# A nanobody against arsenate reductase, substitution by substitution

The target is an arsenate reductase from Actinomycetes, an enzyme that reduces arsenate to arsenite. The site spans one face of a helix, the neighbouring strands and several loops, with acidic side chains arranged around a hydrophobic patch.

Target sequence: MLTILHNPRCSTSRKALEAIEAAGVEVGVVRYLDTPLGEQAVLDLLDILEDAPGDLVRHDATFTDLGLTDADVDTPEKIADVLAEHPRLMQRPVVIAEDVAIIGRPVDRVAPFVEEHARPAE

Starting nanobody (VHH): QLQLVESGGGLVQPGGSLRLSCEASGSDSGISYAAWYRQAPGKQRELVAWILDEVIINYADSVKGRFTISRDNAKNTVYLQMNSLRPEDTAIYYCAAIEAGTHRNEKHWGKGTPVTVSS

Here is the predicted structure of the unmutated complex.
């Protein structure tokens, strides 16, 4: 039983969902741009994320346009503040298996994660 | 150390309802991840529902639409509202949780609360 924080407009996010479905694992889909994570939800996610906290923040054109710098996202608390206000800056996809999570980039990380942390539907 | 105590189990007729509670103590930071598991006699323990704060919630297919997981951060308590109960929901229900702010994967477990659905 997995959850994916999904952006259907992102090819990597779509490929990750396909890989989970191909593994025969039950998956809940959260469209995080439609149902954004609040500050506490981001902090809770960071507690279970295997990747470094800073990897959850996209350093794209939106990040630059907002005038943000590395110093604005160098602690879990600052990351949560930024992502709660600007959900578009959250890296995607995020794959959550109960009490552990990864960023599905590169997408070939997803199948091994599913195999290790999820029980297929039997 | 984080400690979890379940309550609210009991005997109920099919179609009935129960509300399980899991109170967390022994942590100033509270909980970040919580789940309900169940284990029927002679079966493996199975995941029923889990919650990561109030935003990310997941249910086993067998309980979707009948069970609701929620939490009250002020009371450090996680709930499982069980509606439309069936005999196959009979099991010992266990709470599991991760302490907030630790960046750790270790789950803590309660001792369980028995639920019996029988006519």
């Amino acid at each position: 039983m997995l959850t994916i924080l999904h952006n259907p407009r992102c090819s990597t996010s779509r490929k990750a969902l396909e890989a989970i479905e191909a593994a025969g694992v039950e998956v809940g889909v959260v469209r995080y741009l439609d149902t954004p994570l609040g500050e506490q939800a981001v902090l809770d996610l960071l507690d279970i994320l295997e990747d470094a906290p800073g990897d959850l923040v996209r350093h794209d054109a939106t990040f630059t346009d907002l005038g943000l710098t590395d110093a604005d996202v160098d602690t879990p608390e600052k990351i949560a503040d930024v992502l709660a206000e600007h959900p578009r800056l959250m890296q995607r996809p995020v794959v959550i298996a109960e009490d552990v999570a990864i960023i599905g980039r590169p997408v070939d990380r997803v199948a091994p994660f599913v195999e290790e942390h999820a029980r297929p539907a039997e | 150390q984080l400690q979890l105590v379940e309550s609210g189990g009991g005997l109920v007729q099919p179609g009935g309802s129960l509300r399980l509670s899991c109170e967390a103590s022994g942590s100033d930071s509270g909980i970040s991840y919580a789940a309900w598991y169940r284990q029927a006699p002679g079966k493996q323990r199975e995941l029923v529902a889990w919650i990561l704060d109030e935003v990310i919630i997941n249910y086993a297919d067998s309980v979707k639409g009948r069970f609701t997981i929620s939490r009250d951060n002020a009371k450090n308590t996680v709930y499982l509202q069980m509606n439309s109960l069936r005999p196959e929901d009979t099991a010992i229900y266990y709470c599991a949780a991760i302490e907030a702010g630790t960046h750790r994967n270790e789950k803590h477990w309660g001792k369980g609360t028995p639920v019996t659905v029988s006519s």

Numbering is sequential along each chain and follows no antibody scheme. All the structures and outcomes here are predictions from models, and none has been checked by experiment.

At the start, the binder's CDR2 lays W50 and L52 over the hydrophobic patch, which includes target I48 and I96. CDR1 and CDR3 both reach D47 on the target helix and the acidic loop that carries E98 and D99. Each variant is made from the best design so far and ranked against it.

## The acidic rim and the hydrophobic patch

The first variant combines Y33H and A100R. Binder Y33, in CDR1, rests against target E98 and D99, while A100, in CDR3, only grazes target D47. The predicted affinity comes out far ahead of the starting design's, and both substitutions are carried forward.

H33 stays on the acidic loop and adds a hydrogen bond to the backbone of target E98. R100 lies against target Q40 and forms a salt bridge with D44. A hydrogen-bond donor and a positive charge both plausibly suit this surface, but their contributions cannot be separated.

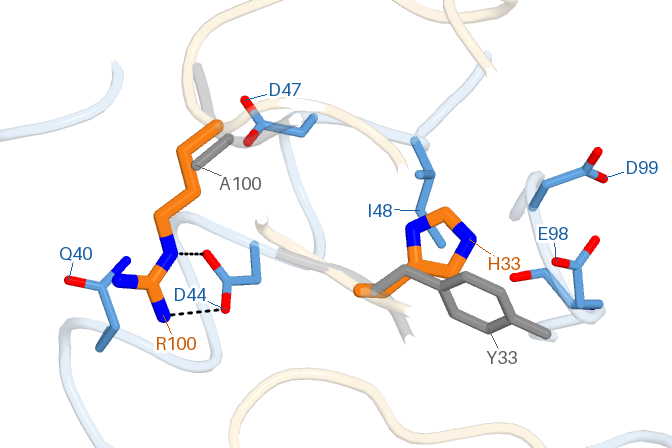
Y33H and A100R near target Q40, D44, E98 and D99, with old side chains in gray, new ones in orange and target residues in blue. Dashes in these pictures mark polar contacts in a single prediction; the description keeps to bonds found in a majority of the models.

L52Y, D53E and I56L all fall in CDR2. L52 sits on target A41, D44, L45 and I48, D53 meets target Q40 and A41 close to the like-charged D44, and I56 touches target T3. When modelled, the combination hurts binding badly and is dropped. No reliable pose emerges, so we can only guess that tyrosine is too bulky against the helix or that glutamate worsens the repulsion.

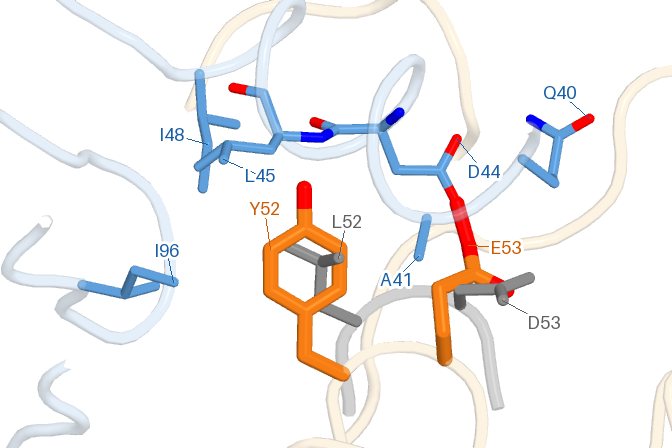
L52Y and D53E beside target Q40, A41, D44, L45 and I48.

The next variant spreads S32N, W50K and R104Y over all three CDRs. S32 touches target D44 and D47, and W50 covers target M1, T3 and I96 through E98. R104 shares a backbone hydrogen bond with target D47, leans on I48 and forms a salt bridge with E50. Computed against the best design so far, the outcome is strongly negative, and the binder cannot be placed with confidence. Losing a broad aromatic surface or a complementary charge could each explain it.

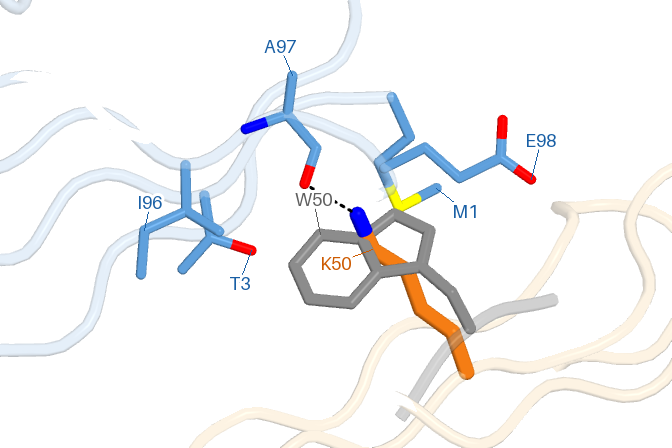
W50K with target M1, T3, I96, A97 and E98.

L52K with R100Q replaces both the leucine on the target helix and the arginine paired with target D44. Under these substitutions the interface is expected to become much weaker. There is no trustworthy pose to inspect, but putting a charge into a largely hydrophobic contact while giving up a salt bridge is a likely cause.

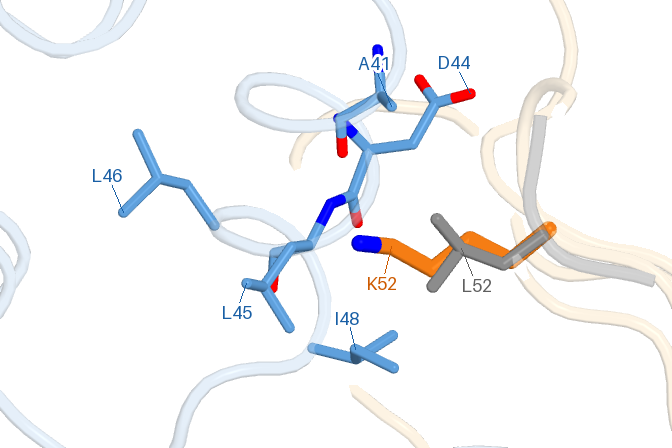
L52K, laid onto the earlier design's pose, near target A41, D44, L45 and I48.

## Around target D47

S32A removes the hydroxyl from the CDR1 serine that touches target D44 and D47. The predicted consequence is essentially preserved binding, and the best design so far keeps its serine. A32 still meets target D44, though no longer D47, which suggests that the hydroxyl contributes little here.

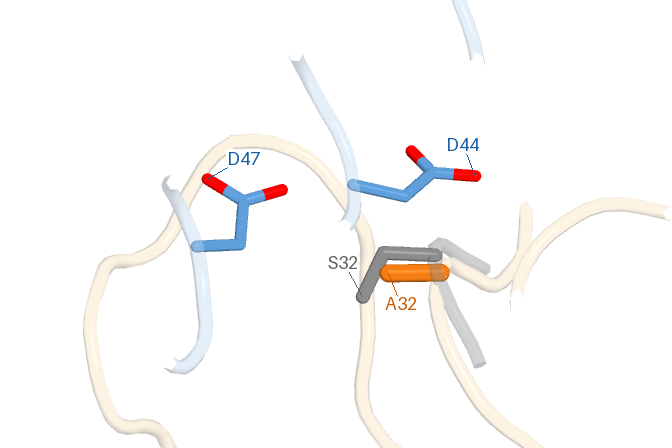
S32A next to target D44 and D47.

A96D and R104L both alter CDR3. Binder A96 has no steady contact with the target, whereas R104 engages target D47, I48 and E50. The pair is predicted to weaken binding sharply, and no convincing pose is found. Leucine cannot form the salt bridge to E50, and aspartate at the base of CDR3 may disturb the nanobody's own packing.

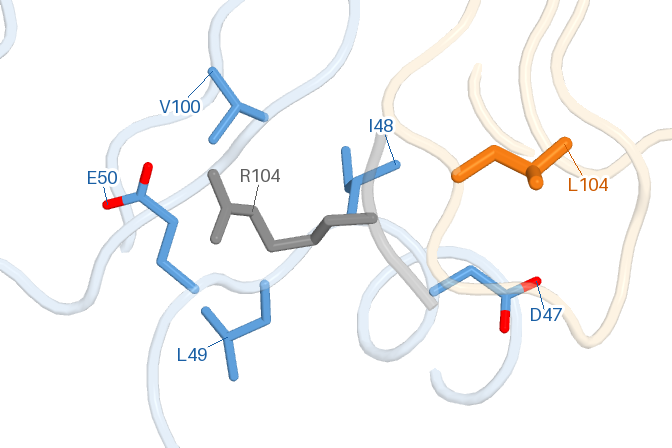
R104L beside target D47, I48, L49 and E50.

## Between the helix and the acidic loop

H33W enlarges the ring that lies on target E98 and D99 and hydrogen-bonds to the E98 backbone. Set against the best design so far, its computed affinity comes out ahead, and W33 is kept. The tryptophan retains those contacts and also reaches target I48. The gain probably arises because an indole can donate a hydrogen bond to the loop while extending a hydrophobic face to the helix.

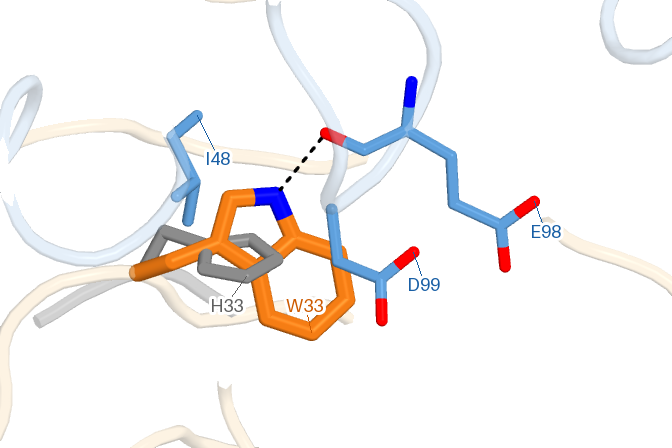
H33W with target I48, E98 and D99.

I31L, S32A and L52I come together. I31 only brushes target D44. S32 touches target D44 and D47 and now hydrogen-bonds to the latter, while L52 lies on target D44, L45 and I48. In the model the set helps binding, and all three are carried forward.

L31 remains peripheral, and A32 keeps both neighbours without the hydrogen bond. I52 trades target L45 for I96, linking helix and strand. That is an attractive explanation, since S32A made little difference earlier, but this variant does not isolate it.

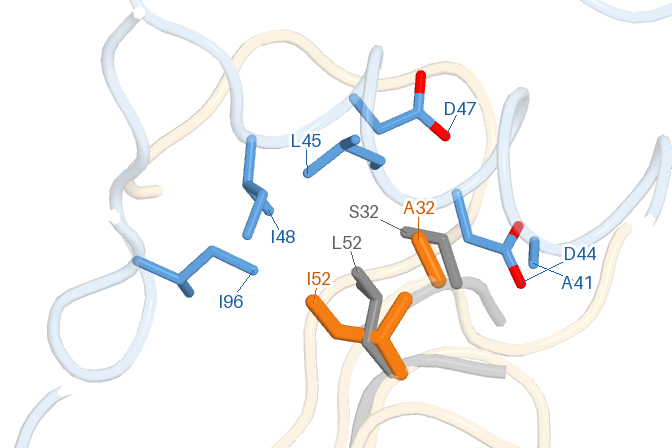
L52I and S32A among target D44, L45, D47, I48 and I96.

N105G changes a CDR3 residue that makes no lasting contact with the target. Computed against the best design so far, the outcome is positive for binding, and the glycine stays. G105 has no steady contact either, but nearby binder H103 gains a backbone hydrogen bond to target D47. Glycine allows backbone angles that other residues disfavor, so it may let the loop settle more closely.

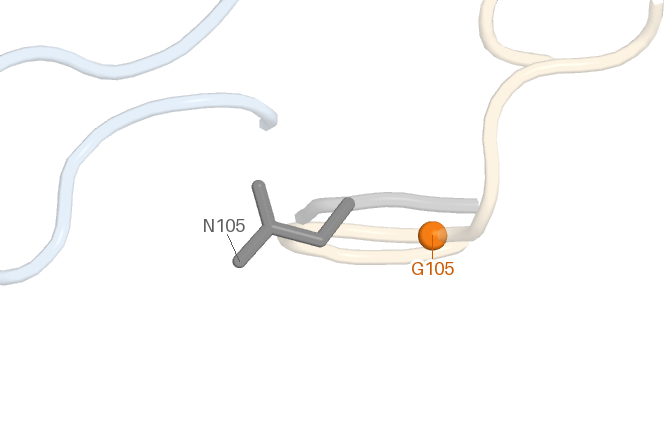
N105G, with the old binder laid onto the new pose and no target residue near enough to draw.

I52Y and G101A enlarge two binder residues. I52 contacts target D44, I48 and I96, and the G101 backbone hydrogen-bonds to target D47. With this pair the interface is predicted to become far weaker, and the pose is uncertain. Both variants with tyrosine at 52 fare this way, consistent with limited room, although alanine could also strain CDR3.

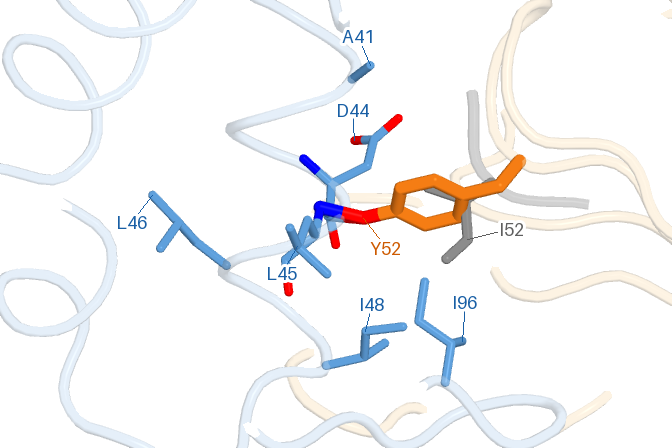
I52Y near target A41, D44, L45, I48 and I96.

Next come L31I, W33P and Y59R. W33 spans target I48 and the acidic loop, while L31 and Y59 barely reach target D44 and M1, respectively. The modelled consequence is weakened binding. P33 still touches target I48, E98 and D99 but cannot donate the hydrogen bond, a plausible part of the loss. I31 has no steady contact, and R59 skims target M1 and E26. Binder K64 also loses a salt bridge to E26, so the cause may be shared.

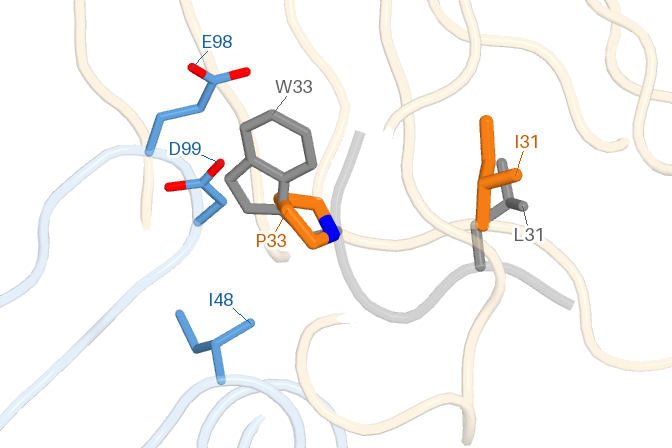
W33P and L31I with target I48, E98 and D99.

## The face of the helix

Another variant joins I52L, Y59W and I98V. I52 sits among target D44, I48 and I96, Y59 grazes target M1, and binder I98 lightly touches target I48 and D99. Together the substitutions weaken predicted binding. L52 returns to target L45 and gives up I96, W59 stays marginal, and V98 grazes only D99. This fits a preference for isoleucine at 52, though again other changes accompany it.

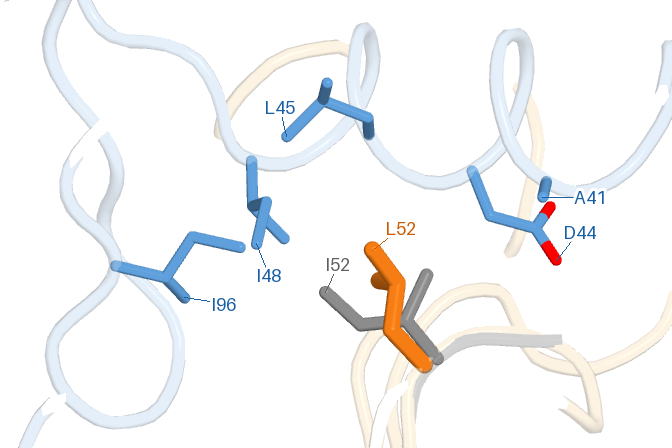
I52L among target A41, D44, L45, I48 and I96.

D53G and E106P remove two of the binder's negative charges. D53 lies on target Q40 and A41 near D44, and E106 has no steady target contact. The predicted affinity comes out behind that of the best design so far. G53 makes a backbone hydrogen bond to target D44, but the packing on Q40 and A41 is gone, as is binder K64's salt bridge. These losses may outweigh any relief from repulsion, or proline may restrict CDR3.

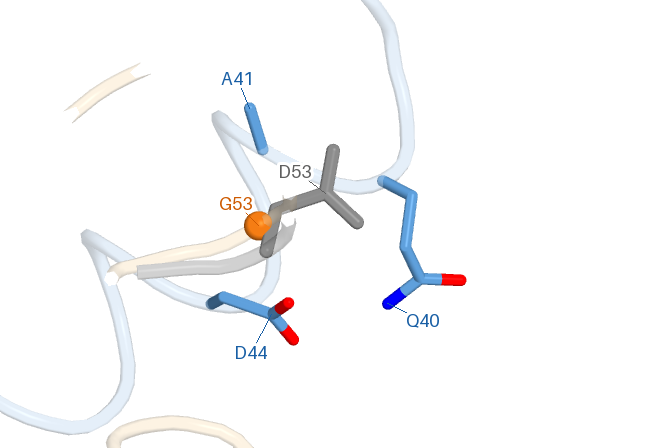
D53G beside target Q40, A41 and D44.

A32V adds two methyl groups to the alanine resting on target D44 and D47. Evaluated in the model, it hurts binding severely. V32 keeps both neighbours, but binder I52 loses target I48, binder Y37 no longer packs against target E98, and binder K64 parts from target E26. A branched side chain probably wedges the surfaces apart where alanine or serine fits.

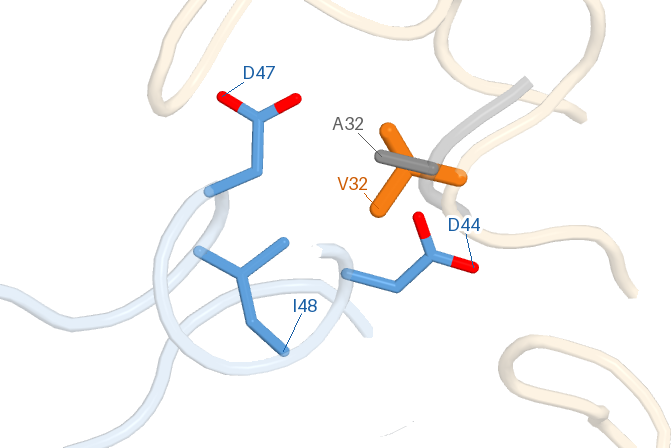
A32V with target D44, D47 and I48.

L31P alters the adjacent CDR1 residue, which scarcely reaches target D44. The computed outcome is about flat for binding, so leucine is retained. Proline makes the same glancing contact, suggesting that the target asks little of this side chain.

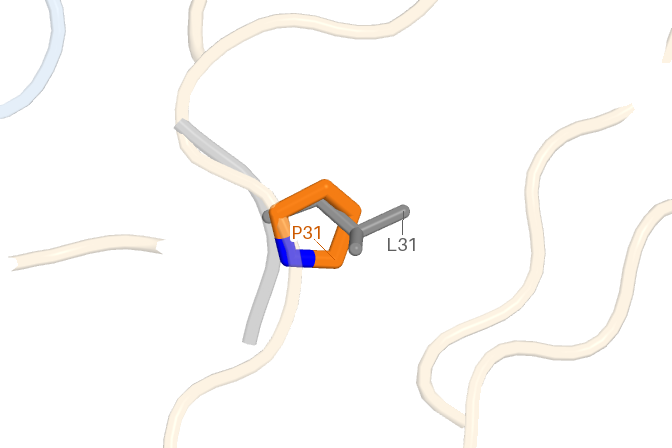
L31P, with no target residue close enough to be shown.

## The acidic loop and the target's N-terminus

W33Y, I98E and H103R change CDR1 and CDR3 at once. W33 holds target I48 and the acidic loop, I98 brushes target I48 and D99, and H103 hydrogen-bonds to target L46 and D47. Under these substitutions the modelled interface becomes much weaker.

The binder adopts a different pose, with Y33 on target Q40, A41 and D44. Its new E98 hydrogen-bonds to the backbone of target G38 through Q40, and R103 finds no steady partner. Repulsion between the added glutamate and the acidic loop may drive the move, since Y33 is compatible with the original pose in the starting design.

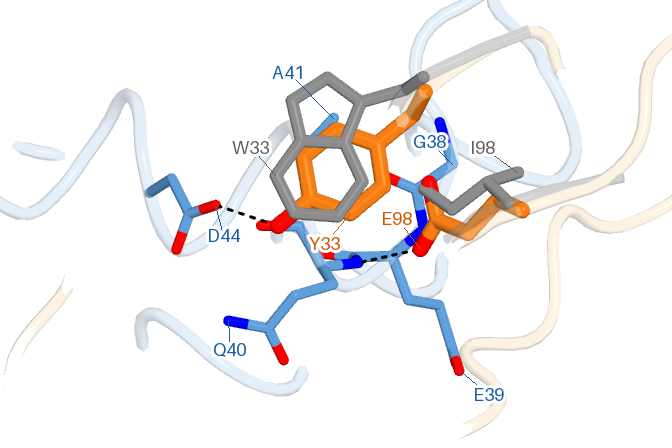
W33Y and I98E near target G38, E39, Q40, A41 and D44, with the old binder laid onto the new pose.

W33K puts a positive charge in place of the indole lying on target I48, E98 and D99. The predicted consequence is weaker binding. K33 hydrogen-bonds to the backbone of target A97 and E98, but it forms no salt bridge and loses the ring's packing. Even beside two acids, this position appears to need a broad surface more than a charge.

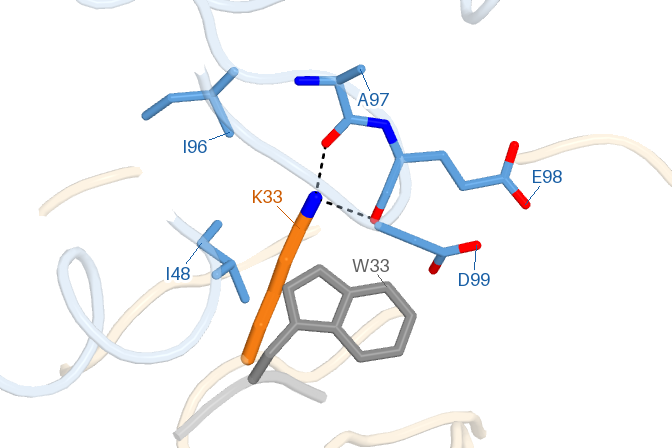
W33K among target I48, I96, A97, E98 and D99.

Y59S shrinks a CDR2 residue that only just meets target M1. It leaves predicted binding about unchanged, and tyrosine is retained. S59 touches M1 just as lightly, so the ring seems dispensable.

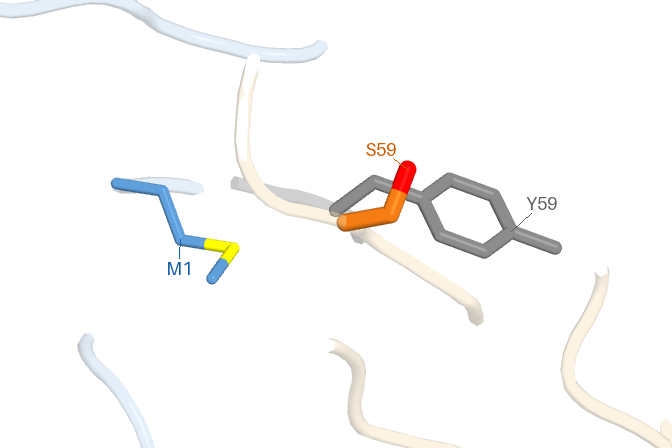
Y59S next to target M1.

## The whole interface

The best design overall is the one reached with N105G, and its predicted binding is far better than the start's. It carries I31L, S32A, Y33W, L52I, A100R and N105G, and its interface is modelled with confidence.

Final nanobody: QLQLVESGGGLVQPGGSLRLSCEASGSDSGLAWAAWYRQAPGKQRELVAWIIDEVIINYADSVKGRFTISRDNAKNTVYLQMNSLRPEDTAIYYCAAIERGTHRGEKHWGKGTPVTVSS

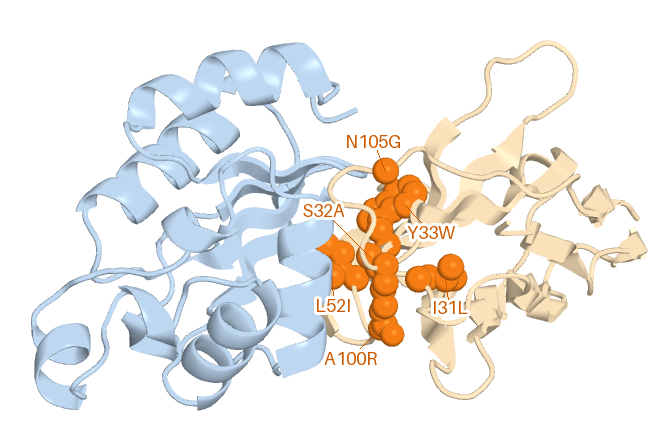
The whole final complex, with the target in pale blue, the binder in pale orange and side chains that differ from the start as orange spheres.

The predictions favor a binder that covers the hydrophobic patch closely and meets the surrounding acids with positive charges and hydrogen-bond donors. At the centre, they prefer tryptophan at binder position 33, where it reaches both target I48 and the E98 backbone. Beside it, binder W50 covers target T3 and I96, and position 52 suits an aliphatic residue, probably isoleucine. Position 32 is best kept small, as alanine or serine.

Around the rim, the favored design pairs binder R100 with target D44, binder K107 with target E98 and D99, and binder K64 with target E26. Binder Y37 and N58 add hydrogen bonds, although they, like the two lysines, are never varied. CDR3 holds target D47 through the backbones of G101, H103 and R104, apparently helped by glycine at 105. Binder positions 31 and 59 look tolerant.

The models argue most directly against valine at 32 and lysine at 33. With less certainty, because these substitutions come in combinations, they also disfavor an aromatic or charged residue at 52, an acid at binder position 98, and the loss of binder W50, R100 or R104.